# Fitting an antibody to a yippee-like protein

How can an antibody grip a surface where acidic and basic side chains lie beside small nonpolar ones and exposed backbone? That is the problem posed by this site on a yippee-like protein from the Ustilaginaceae. Nothing here is measured: the structures and the effects on binding all come from computation.

Target, possibly one domain of the protein: MSSVSSPASSSSSNWSSIPPSSSCAAPIVSMLDWLPESAPRYVCADCGTHLALQDELISKSFSGRDGKAYLFSSTLNTTLGAKEDRHLLTGIHTVCDLACKGCAKTLGWYYCKAWDSSQKYKEGKSIMEKVNLTKVNAW

Starting antibody Fv: VH: QVQLKESGPGLVAPSQSLSITCTVSGFSLTDYFVNWVRQPPGKGLEWLGMIITEGITFYNSALKSRLSISKDNSKSQVFLKMNSLHTDDTARYYCARLTRDSLDYWGQGTTLTVSS VL: DIQMTQSPASLSASVGETVTITCRASGNIKNSVAWYQQKQGKSPQLLVYYASKLADGVPSRFSGSGSGTQYSLKINSLQPEDFGSYYCQHHSGGRWTFGGGTKLEIK

Modelled complex:
Amino acid sequence: MSSVSSPASSSSSNWSSIPPSSSCAAPIVSMLDWLPESAPRYVCADCGTHLALQDELISKSFSGRDGKAYLFSSTLNTTLGAKEDRHLLTGIHTVCDLACKGCAKTLGWYYCKAWDSSQKYKEGKSIMEKVNLTKVNAW
Amino acid sequence: QVQLKESGPGLVAPSQSLSITCTVSGFSLTDYFVNWVRQPPGKGLEWLGMIITEGITFYNSALKSRLSISKDNSKSQVFLKMNSLHTDDTARYYCARLTRDSLDYWGQGTTLTVSS
Amino acid sequence: DIQMTQSPASLSASVGETVTITCRASGNIKNSVAWYQQKQGKSPQLLVYYASKLADGVPSRFSGSGSGTQYSLKINSLQPEDFGSYYCQHHSGGRWTFGGGTKLEIK
Repeated sequence: MSSVSSPASSSSSNWSSIPPSSSCAAPIVSMLDWLPESAPRYVCADCGTHLALQDELISKSFSGRDGKAYLFSSTLNTTLGAKEDRHLLTGIHTVCDLACKGCAKTLGWYYCKAWDSSQKYKEGKSIMEKVNLTKVNAW
Repeated sequence: QVQLKESGPGLVAPSQSLSITCTVSGFSLTDYFVNWVRQPPGKGLEWLGMIITEGITFYNSALKSRLSISKDNSKSQVFLKMNSLHTDDTARYYCARLTRDSLDYWGQGTTLTVSS
Repeated sequence: DIQMTQSPASLSASVGETVTITCRASGNIKNSVAWYQQKQGKSPQLLVYYASKLADGVPSRFSGSGSGTQYSLKINSLQPEDFGSYYCQHHSGGRWTFGGGTKLEIK
């Protein structure tokens, strides 16, 4: 059975239509994408928002603030926040906070720029800390 | 140089609406999330809601039906509106900048009194 | 929904003493805790984020610790400027929760 989701609205218990809010803000669910239920994926540990296909995982060999962090080639339902330059042994990197669109939780960071040419493979890629992820197998 | 400043009406009658403006400087609203927090006299802090860089909003569930947060990036302003005011809404209202799930800069706050 | 229970609600101490304030979460919050200081008549100021990391400019006599459901703010060698109120804070699932606060008064 094919499943189709419309982000235009949502319901209290099903992915269906929900009236638009009378406030100036759009309903949060209508602004999120989702992955097919058959796709192995990572979701936000706090709110369940779909964040990445498991196939987008490049490396588990990074470190976050208190543990492992995972490098992804792309993510979805994420947004960028606070920017900083980070001085690493491999040179200066400009990074932005990466946050979940579903709950605004900081997940990790996004590599905006790597100043050393040997590190440019990180540009456009995202780190998400393992503690912020729940792995979901499709089956 | 990071600064946030709230401005609001000061005194409002019950059942009317509140509108408070947070004007920010030293950072861009396209790069940072902003939260609203209130503090009734002699009481603790209560989170009201937030707006992220893309304009998506989140609200305290107990107050959601009465709250609206919006922003104007070009004016560096964030707006809080609250309808159907009660005397229990009397409080100091703060806006604060979010970084890494914490509020690193706060405005001075503005006091709202809801009184007949 | 995670609830944060902060204790004690008030605390008297002398300059030079060491005090500890605690927050207990109703579930595992994985170090997602911040601590704020609010001096009388002033806005809150961030002291500690991510359980144990000091915010810029915060004196090293402040420290945060804990794991799982229980977290603490410790203030060594209290100074006159440390008296005021302290709040813990957690964010999970689109909800922001402050502890009830601790008023730290000079003895």

Numbering runs sequentially along each chain, without an antibody numbering scheme. Antibody residues are marked heavy or light, and all others belong to the target. Each design adds mutations to the working design, the best so far, and is compared with it.

## The light-chain edge and the heavy-chain face

Q: Light serine 32 to glutamine is paired with light lysine 53 to glutamate. The serine hydrogen-bonds to Lys105, while the lysine has no lasting contact. With only these differences, would predicted binding stay the same?

A: No, it would decrease. The antibody shifts, light Gln32 only grazes Asp66, and light Glu53 finds no partner. Glutamine may be too long to reproduce the serine's bond.

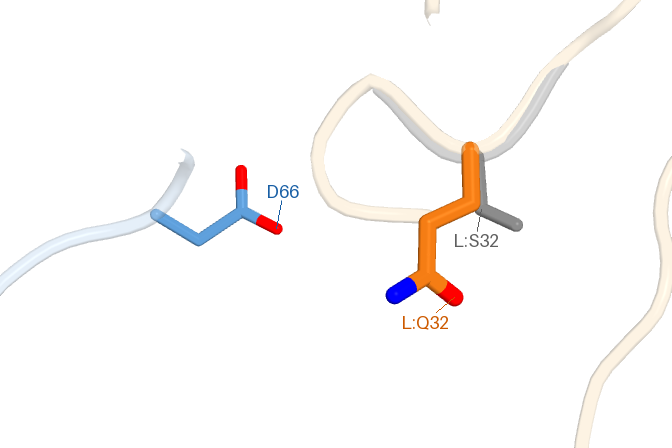
Light serine 32 to glutamine near Asp66, with the old binder overlaid on the new pose, the old side chain gray, the new orange and the target blue. These views use one predicted model apiece and draw its polar contacts as dashes; the description keeps to bonds found in a majority of the models.

Q: Heavy Phe33 rests on Thr79 and Ala99, and heavy Thr99 brushes Ala82 and Asp97. What is the verdict on heavy phenylalanine 33 to arginine with heavy threonine 99 to serine?

A: Very unfavourable; predicted binding drops sharply. Heavy Arg33 hydrogen-bonds to the Ala104 backbone, but heavy Ser99 holds nothing and heavy Arg100 loses its salt bridge to Asp97. A charge probably suits this largely nonpolar patch poorly.

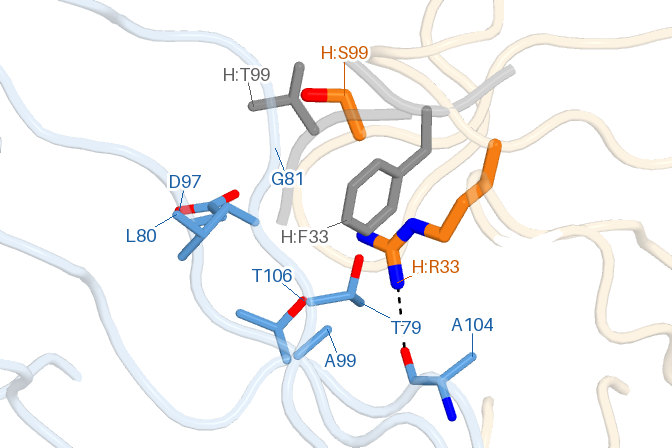
Heavy phenylalanine 33 to arginine and threonine 99 to serine, with Thr79, Asp97, Ala99 and Ala104.

Q: Heavy Phe58 covers Ile28, Gly102, Cys103 and Ala104, and light Lys30 touches Val131. Explain what heavy phenylalanine 58 to leucine with light lysine 30 to methionine does to binding.

A: The pair severely impairs predicted binding. No reliable pose emerges, so the new contacts are unknown. Leucine may be unable to span the surface that the flat ring covers.

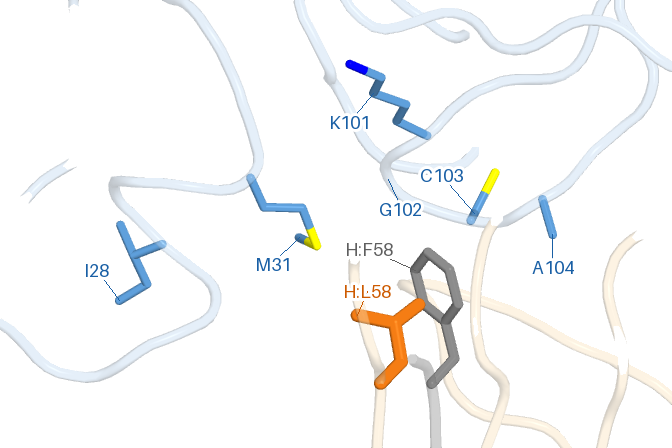
Heavy phenylalanine 58 to leucine, with Ile28, Gly102, Cys103 and Ala104.

Q: Heavy Glu54 hydrogen-bonds to Thr79 and leans on Lys101, while light Gly94 just reaches Cys103. Briefly, what is the expected effect of heavy glutamate 54 to leucine with light glycine 94 to methionine?

A: They are expected to diminish binding greatly. The pose is again uncertain. Either removing an acid beside a lysine or adding bulk in place of glycine could be responsible.

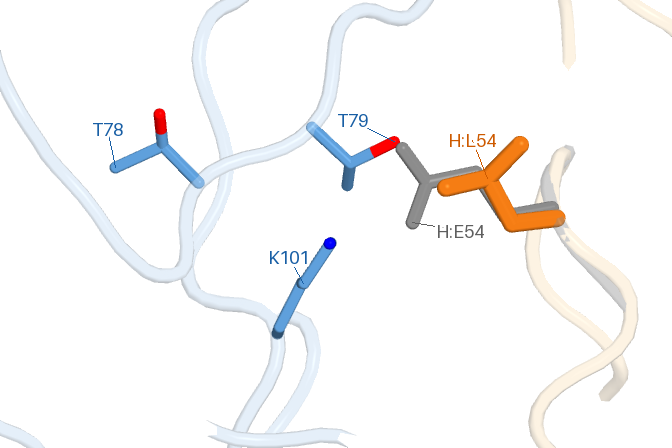
Heavy glutamate 54 to leucine, overlaid on the earlier pose, near Thr79 and Lys101.

Q: Heavy Phe33 lies against Thr79 and Ala99, and heavy Thr57 against Ala25. Would predicted binding remain the same after heavy phenylalanine 33 to tryptophan and heavy threonine 57 to phenylalanine?

A: No, it would fall. Heavy Trp33 adds contact with Ala104, but heavy Phe57 leaves Ala25 and light His91 loses its backbone bond to Lys105. The larger rings may disturb the neighbouring fit.

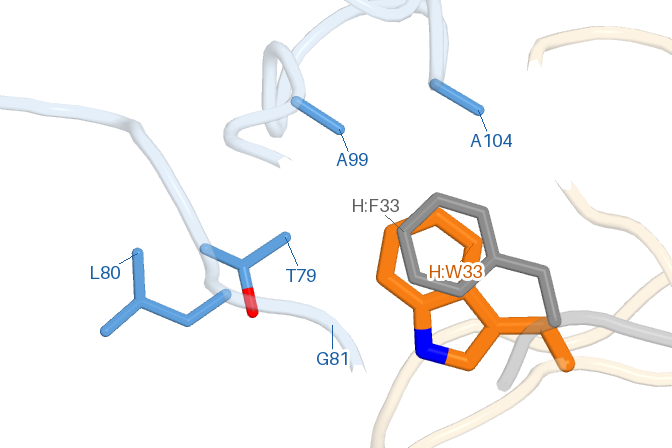
Heavy phenylalanine 33 to tryptophan, with Thr79, Ala99 and Ala104.

## Around Thr79 and Lys101

Q: Heavy Thr53 hydrogen-bonds to Thr79, and light Gly93 skims Asp46 and Cys103. How would you judge heavy threonine 53 to asparagine with light glycine 93 to arginine?

A: Favourable; predicted binding rises, and this becomes the working design. Heavy Asn53 bonds to both Thr79 and the Leu80 backbone. Light Arg93 packs against Asp46 and forms hydrogen bonds involving backbone atoms. Together these gains seem to outweigh losing the salt bridge from heavy Asp101 to Lys105 and the contact of heavy Phe58 with Ile28.

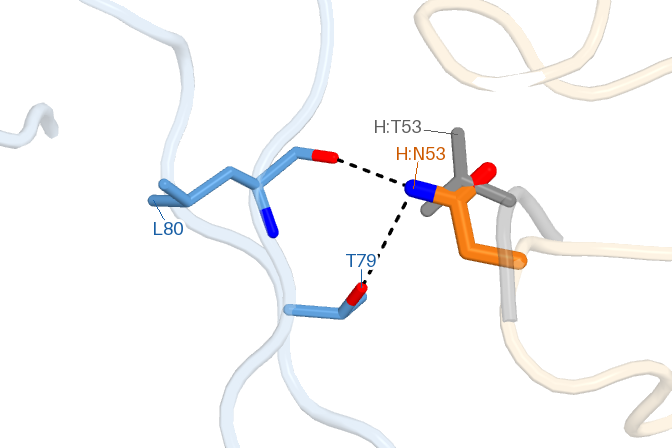
Heavy threonine 53 to asparagine, with Thr79 and Leu80.

Q: Heavy Phe33 contacts Thr79 and Ala99, while heavy Glu54 meets Thr79 and Lys101. What do heavy phenylalanine 33 to tyrosine and heavy glutamate 54 to aspartate do to binding?

A: They impair it in the prediction. Heavy Asp54 forms a salt bridge with Lys101. Heavy Tyr33 hydrogen-bonds to Thr79 while heavy Asn53 loses that partner, suggesting that the added hydroxyl competes with an existing bond.

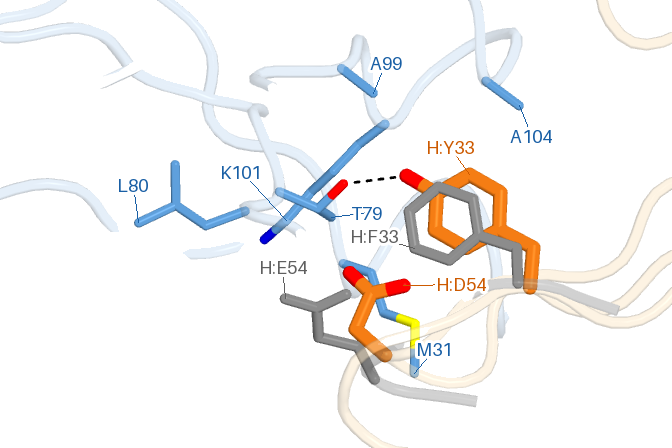
Heavy phenylalanine 33 to tyrosine and glutamate 54 to aspartate, with Thr79, Ala99, Lys101 and Ala104.

Q: Heavy Glu54 still meets Thr79 and Lys101, and light Tyr50 lies on Arg65 and Asp66, hydrogen-bonding to the latter. What should we expect from heavy glutamate 54 to aspartate with light tyrosine 50 to leucine?

A: Binding is expected to improve, and both mutations join the working design. Heavy Asp54 again pairs with Lys101, light Leu50 keeps only Arg65, and heavy Phe33 gains Ala104. The shorter acid appears well placed for the lysine, although its contribution cannot be separated from the leucine's.

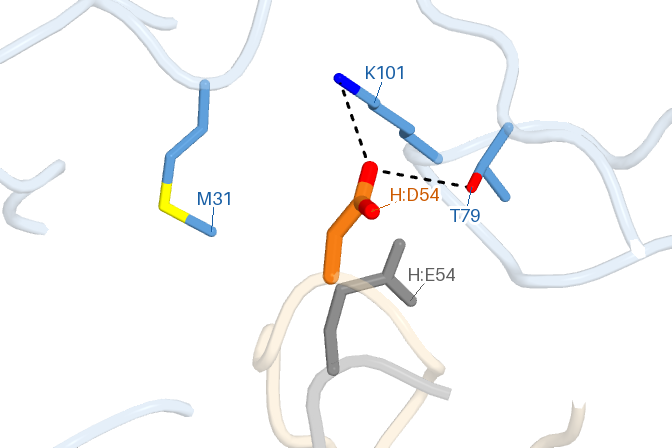
Heavy glutamate 54 to aspartate, with Met31, Thr79 and Lys101.

## Around Cys103, Lys105 and Thr106

Q: Heavy Asp31 touches Ala82, while light His91 packs against Ala104 and Lys105 and bonds to the latter through its backbone. Would heavy aspartate 31 to valine with light histidine 91 to lysine leave predicted binding as it is?

A: No, it would decrease. Heavy Val31 contacts Gly81 and Ala82, but the pose moves and light Ser32 loses its bond to Lys105. Light Lys91 sits near that same lysine, so repulsion is a likely cause.

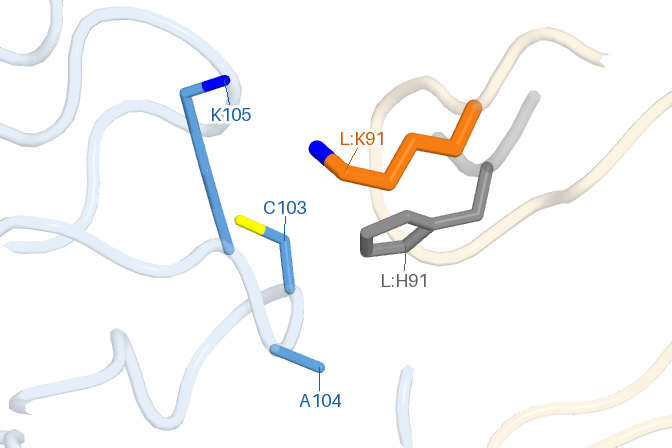
Light histidine 91 to lysine, with Cys103, Ala104 and Lys105.

Q: Heavy Asp101 touches Lys105 and hydrogen-bonds to Thr106, and light Leu50 rests on Arg65. What verdict do heavy aspartate 101 to tyrosine and light leucine 50 to aspartate earn?

A: Strongly unfavourable; modelled binding falls steeply. Light Asp50 gains a salt bridge to Arg65, but heavy Tyr101 has no stable contact, and light Ser32 and light His91 both release Lys105. The original aspartate may help organise this polar cluster.

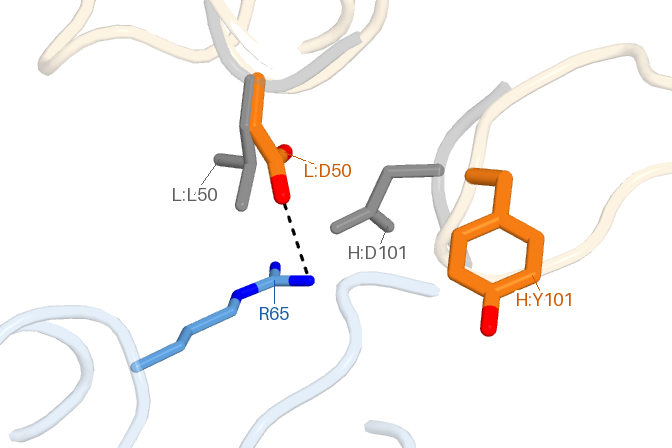
Heavy aspartate 101 to tyrosine and light leucine 50 to aspartate, with Arg65 and the old binder overlaid on the new pose.

Q: Light Ser92 hydrogen-bonds to Asp46, and light Gly94 now shares a backbone hydrogen bond with Cys103. Explain how light serine 92 to threonine with light glycine 94 to methionine affects binding.

A: Predicted binding is badly impaired. The antibody shifts and both bonds disappear, leaving light Thr92 scarcely touching Asp46 and light Met94 pressed against Cys103. Extra bulk probably keeps this loop from approaching closely.

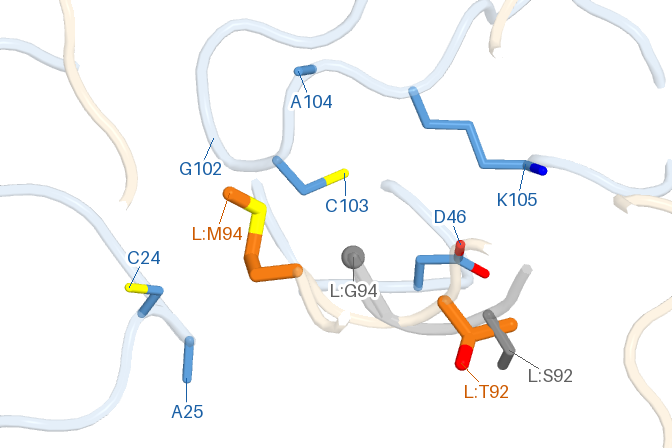
Light serine 92 to threonine and glycine 94 to methionine, with Asp46, Cys103 and Lys105.

## The light-chain loops and their heavy-chain neighbours

Q: Neither light Val33 nor light Trp96 keeps a contact with the target. In short, what is expected of light valine 33 to leucine with light tryptophan 96 to isoleucine?

A: They are expected to enhance binding, and the working design takes both. Neither new residue engages the target, but heavy Asp31 gains Gly81, heavy Phe58 gains Ala104 and heavy Arg100 gains Thr106. Repacking within the antibody is plausible, though no direct contact explains the result.

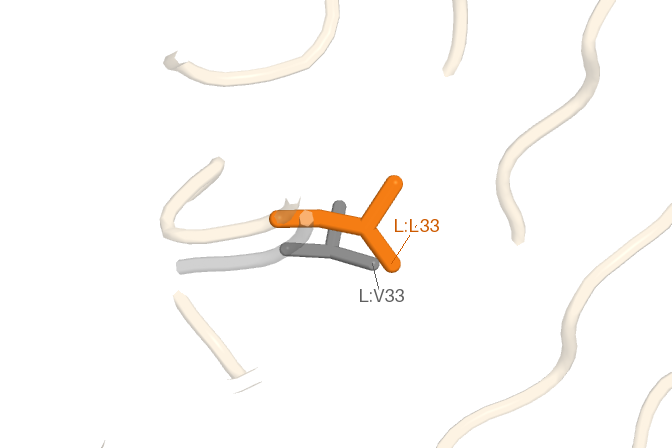
Light valine 33 to leucine, with no target residue close enough to draw.

Q: Heavy Ile56 nestles against Ile28, Met31 and Lys101, and light Gly94 bonds to the Cys103 backbone. Would predicted binding hold steady with heavy isoleucine 56 to methionine and light glycine 94 to valine?

A: No, it would drop greatly. Heavy Met56 retains only Lys101, heavy Phe58 loses Ile28 and Ala104, and light Val94 touches Cys103 without the backbone bond. Both the nonpolar packing and the close approach that glycine allows seem to suffer.

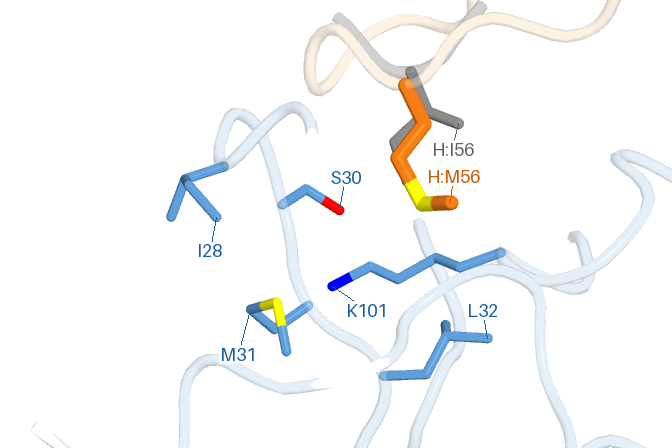
Heavy isoleucine 56 to methionine, with Ile28, Met31 and Lys101.

Q: Heavy Phe33 spans Thr79, Ala99 and Ala104, while light Arg93 packs against Asp46 and bonds to it through its backbone. What is your verdict on heavy phenylalanine 33 to isoleucine with light arginine 93 to tyrosine?

A: Unfavourable; predicted binding goes down. Heavy Ile33 merely brushes Ala104. Light Tyr93 still touches Asp46, but it and light Ser92 make no hydrogen bond there. Isoleucine may underfill the ring's space, and tyrosine may suit the acidic neighbour less well.

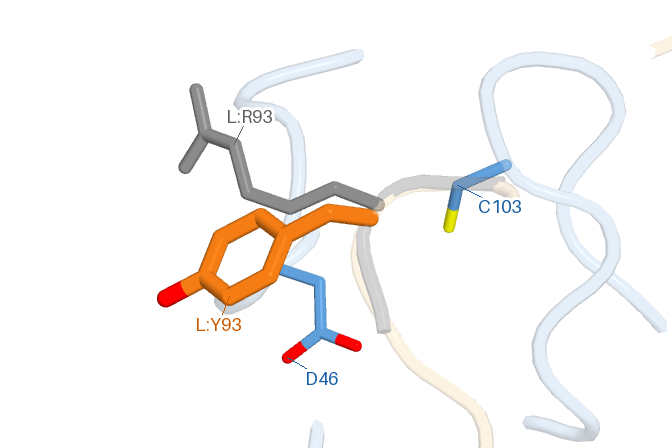
Light arginine 93 to tyrosine, with Asp46 and Cys103.

## The heavy-chain acids

Q: Heavy Tyr59 has no lasting contact, while heavy Asp101 now forms a salt bridge with Lys105 and bonds to the Thr106 backbone. What do heavy tyrosine 59 to phenylalanine and heavy aspartate 101 to arginine do to binding?

A: They greatly impair predicted binding, leaving no trustworthy pose. Placing a positive charge beside Lys105 is the likelier cause.

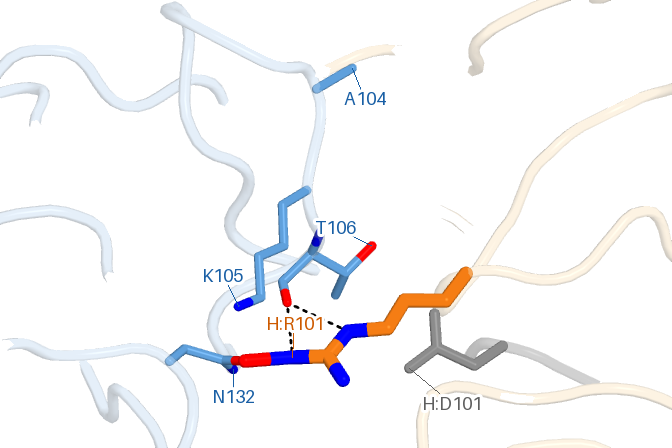
Heavy aspartate 101 to arginine, with Ala104, Lys105 and Thr106.

Q: Heavy Asp54 pairs with Lys101, and light Leu50 touches Arg65. What is the expected effect of heavy aspartate 54 to tyrosine with light leucine 50 to phenylalanine?

A: They are expected to diminish binding. The pose shifts, heavy Tyr54 lies against Lys101, and light Phe50 reaches Arg65 and Thr106. The added packing apparently fails to repay the lost salt bridge.

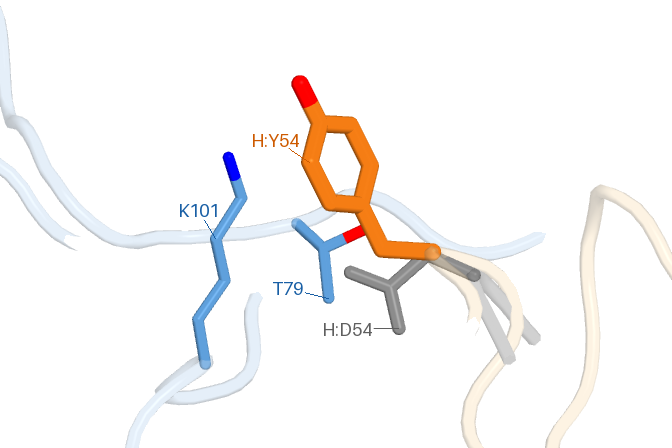
Heavy aspartate 54 to tyrosine, with Thr79 and Lys101.

## What the site asks of a binder

The best design carries heavy Asn53 and Asp54 with light Leu33, Leu50, Arg93 and Ile96. Its interface is confidently modelled, and its predicted binding is far better than at the start.

Best design: VH: QVQLKESGPGLVAPSQSLSITCTVSGFSLTDYFVNWVRQPPGKGLEWLGMIINDGITFYNSALKSRLSISKDNSKSQVFLKMNSLHTDDTARYYCARLTRDSLDYWGQGTTLTVSS VL: DIQMTQSPASLSASVGETVTITCRASGNIKNSLAWYQQKQGKSPQLLVYLASKLADGVPSRFSGSGSGTQYSLKINSLQPEDFGSYYCQHHSRGRITFGGGTKLEIK

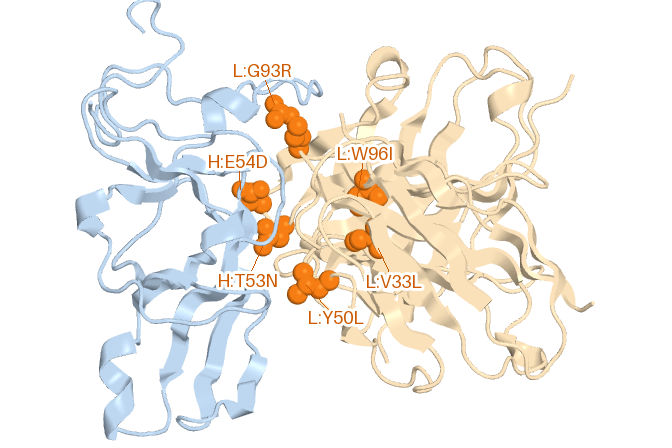
The whole final complex, with the target pale blue, the binder pale orange and the changed side chains as orange spheres.

Because the mutations come in pairs, preferences at single positions remain inferences. The predictions favour a nonpolar heavy-chain face: heavy Phe33 over Thr79, Ala99 and Ala104, with heavy Ile56 and Phe58 around Ile28. They also favour acids at heavy 54 and 101, facing Lys101 and Lys105, and an amide at heavy 53 for Thr79 and the Leu80 backbone. Heavy Arg100, never mutated, pairs with Glu84 and Asp97.

On the light chain, the favoured arrangement has Ser32 and His91 meeting the target's Lys105, Ser92 and Arg93 meeting its Asp46, and Gly94 against its Cys103. Medium-sized aliphatic side chains appear to suit light 33, 50 and 96.

The predictions argue against any side chain at light 94, replacing heavy Phe33, removing either of those two acids, and bringing positive charge up to Lys105. A new contact seems to be worth little if it displaces the existing hydrogen bonds.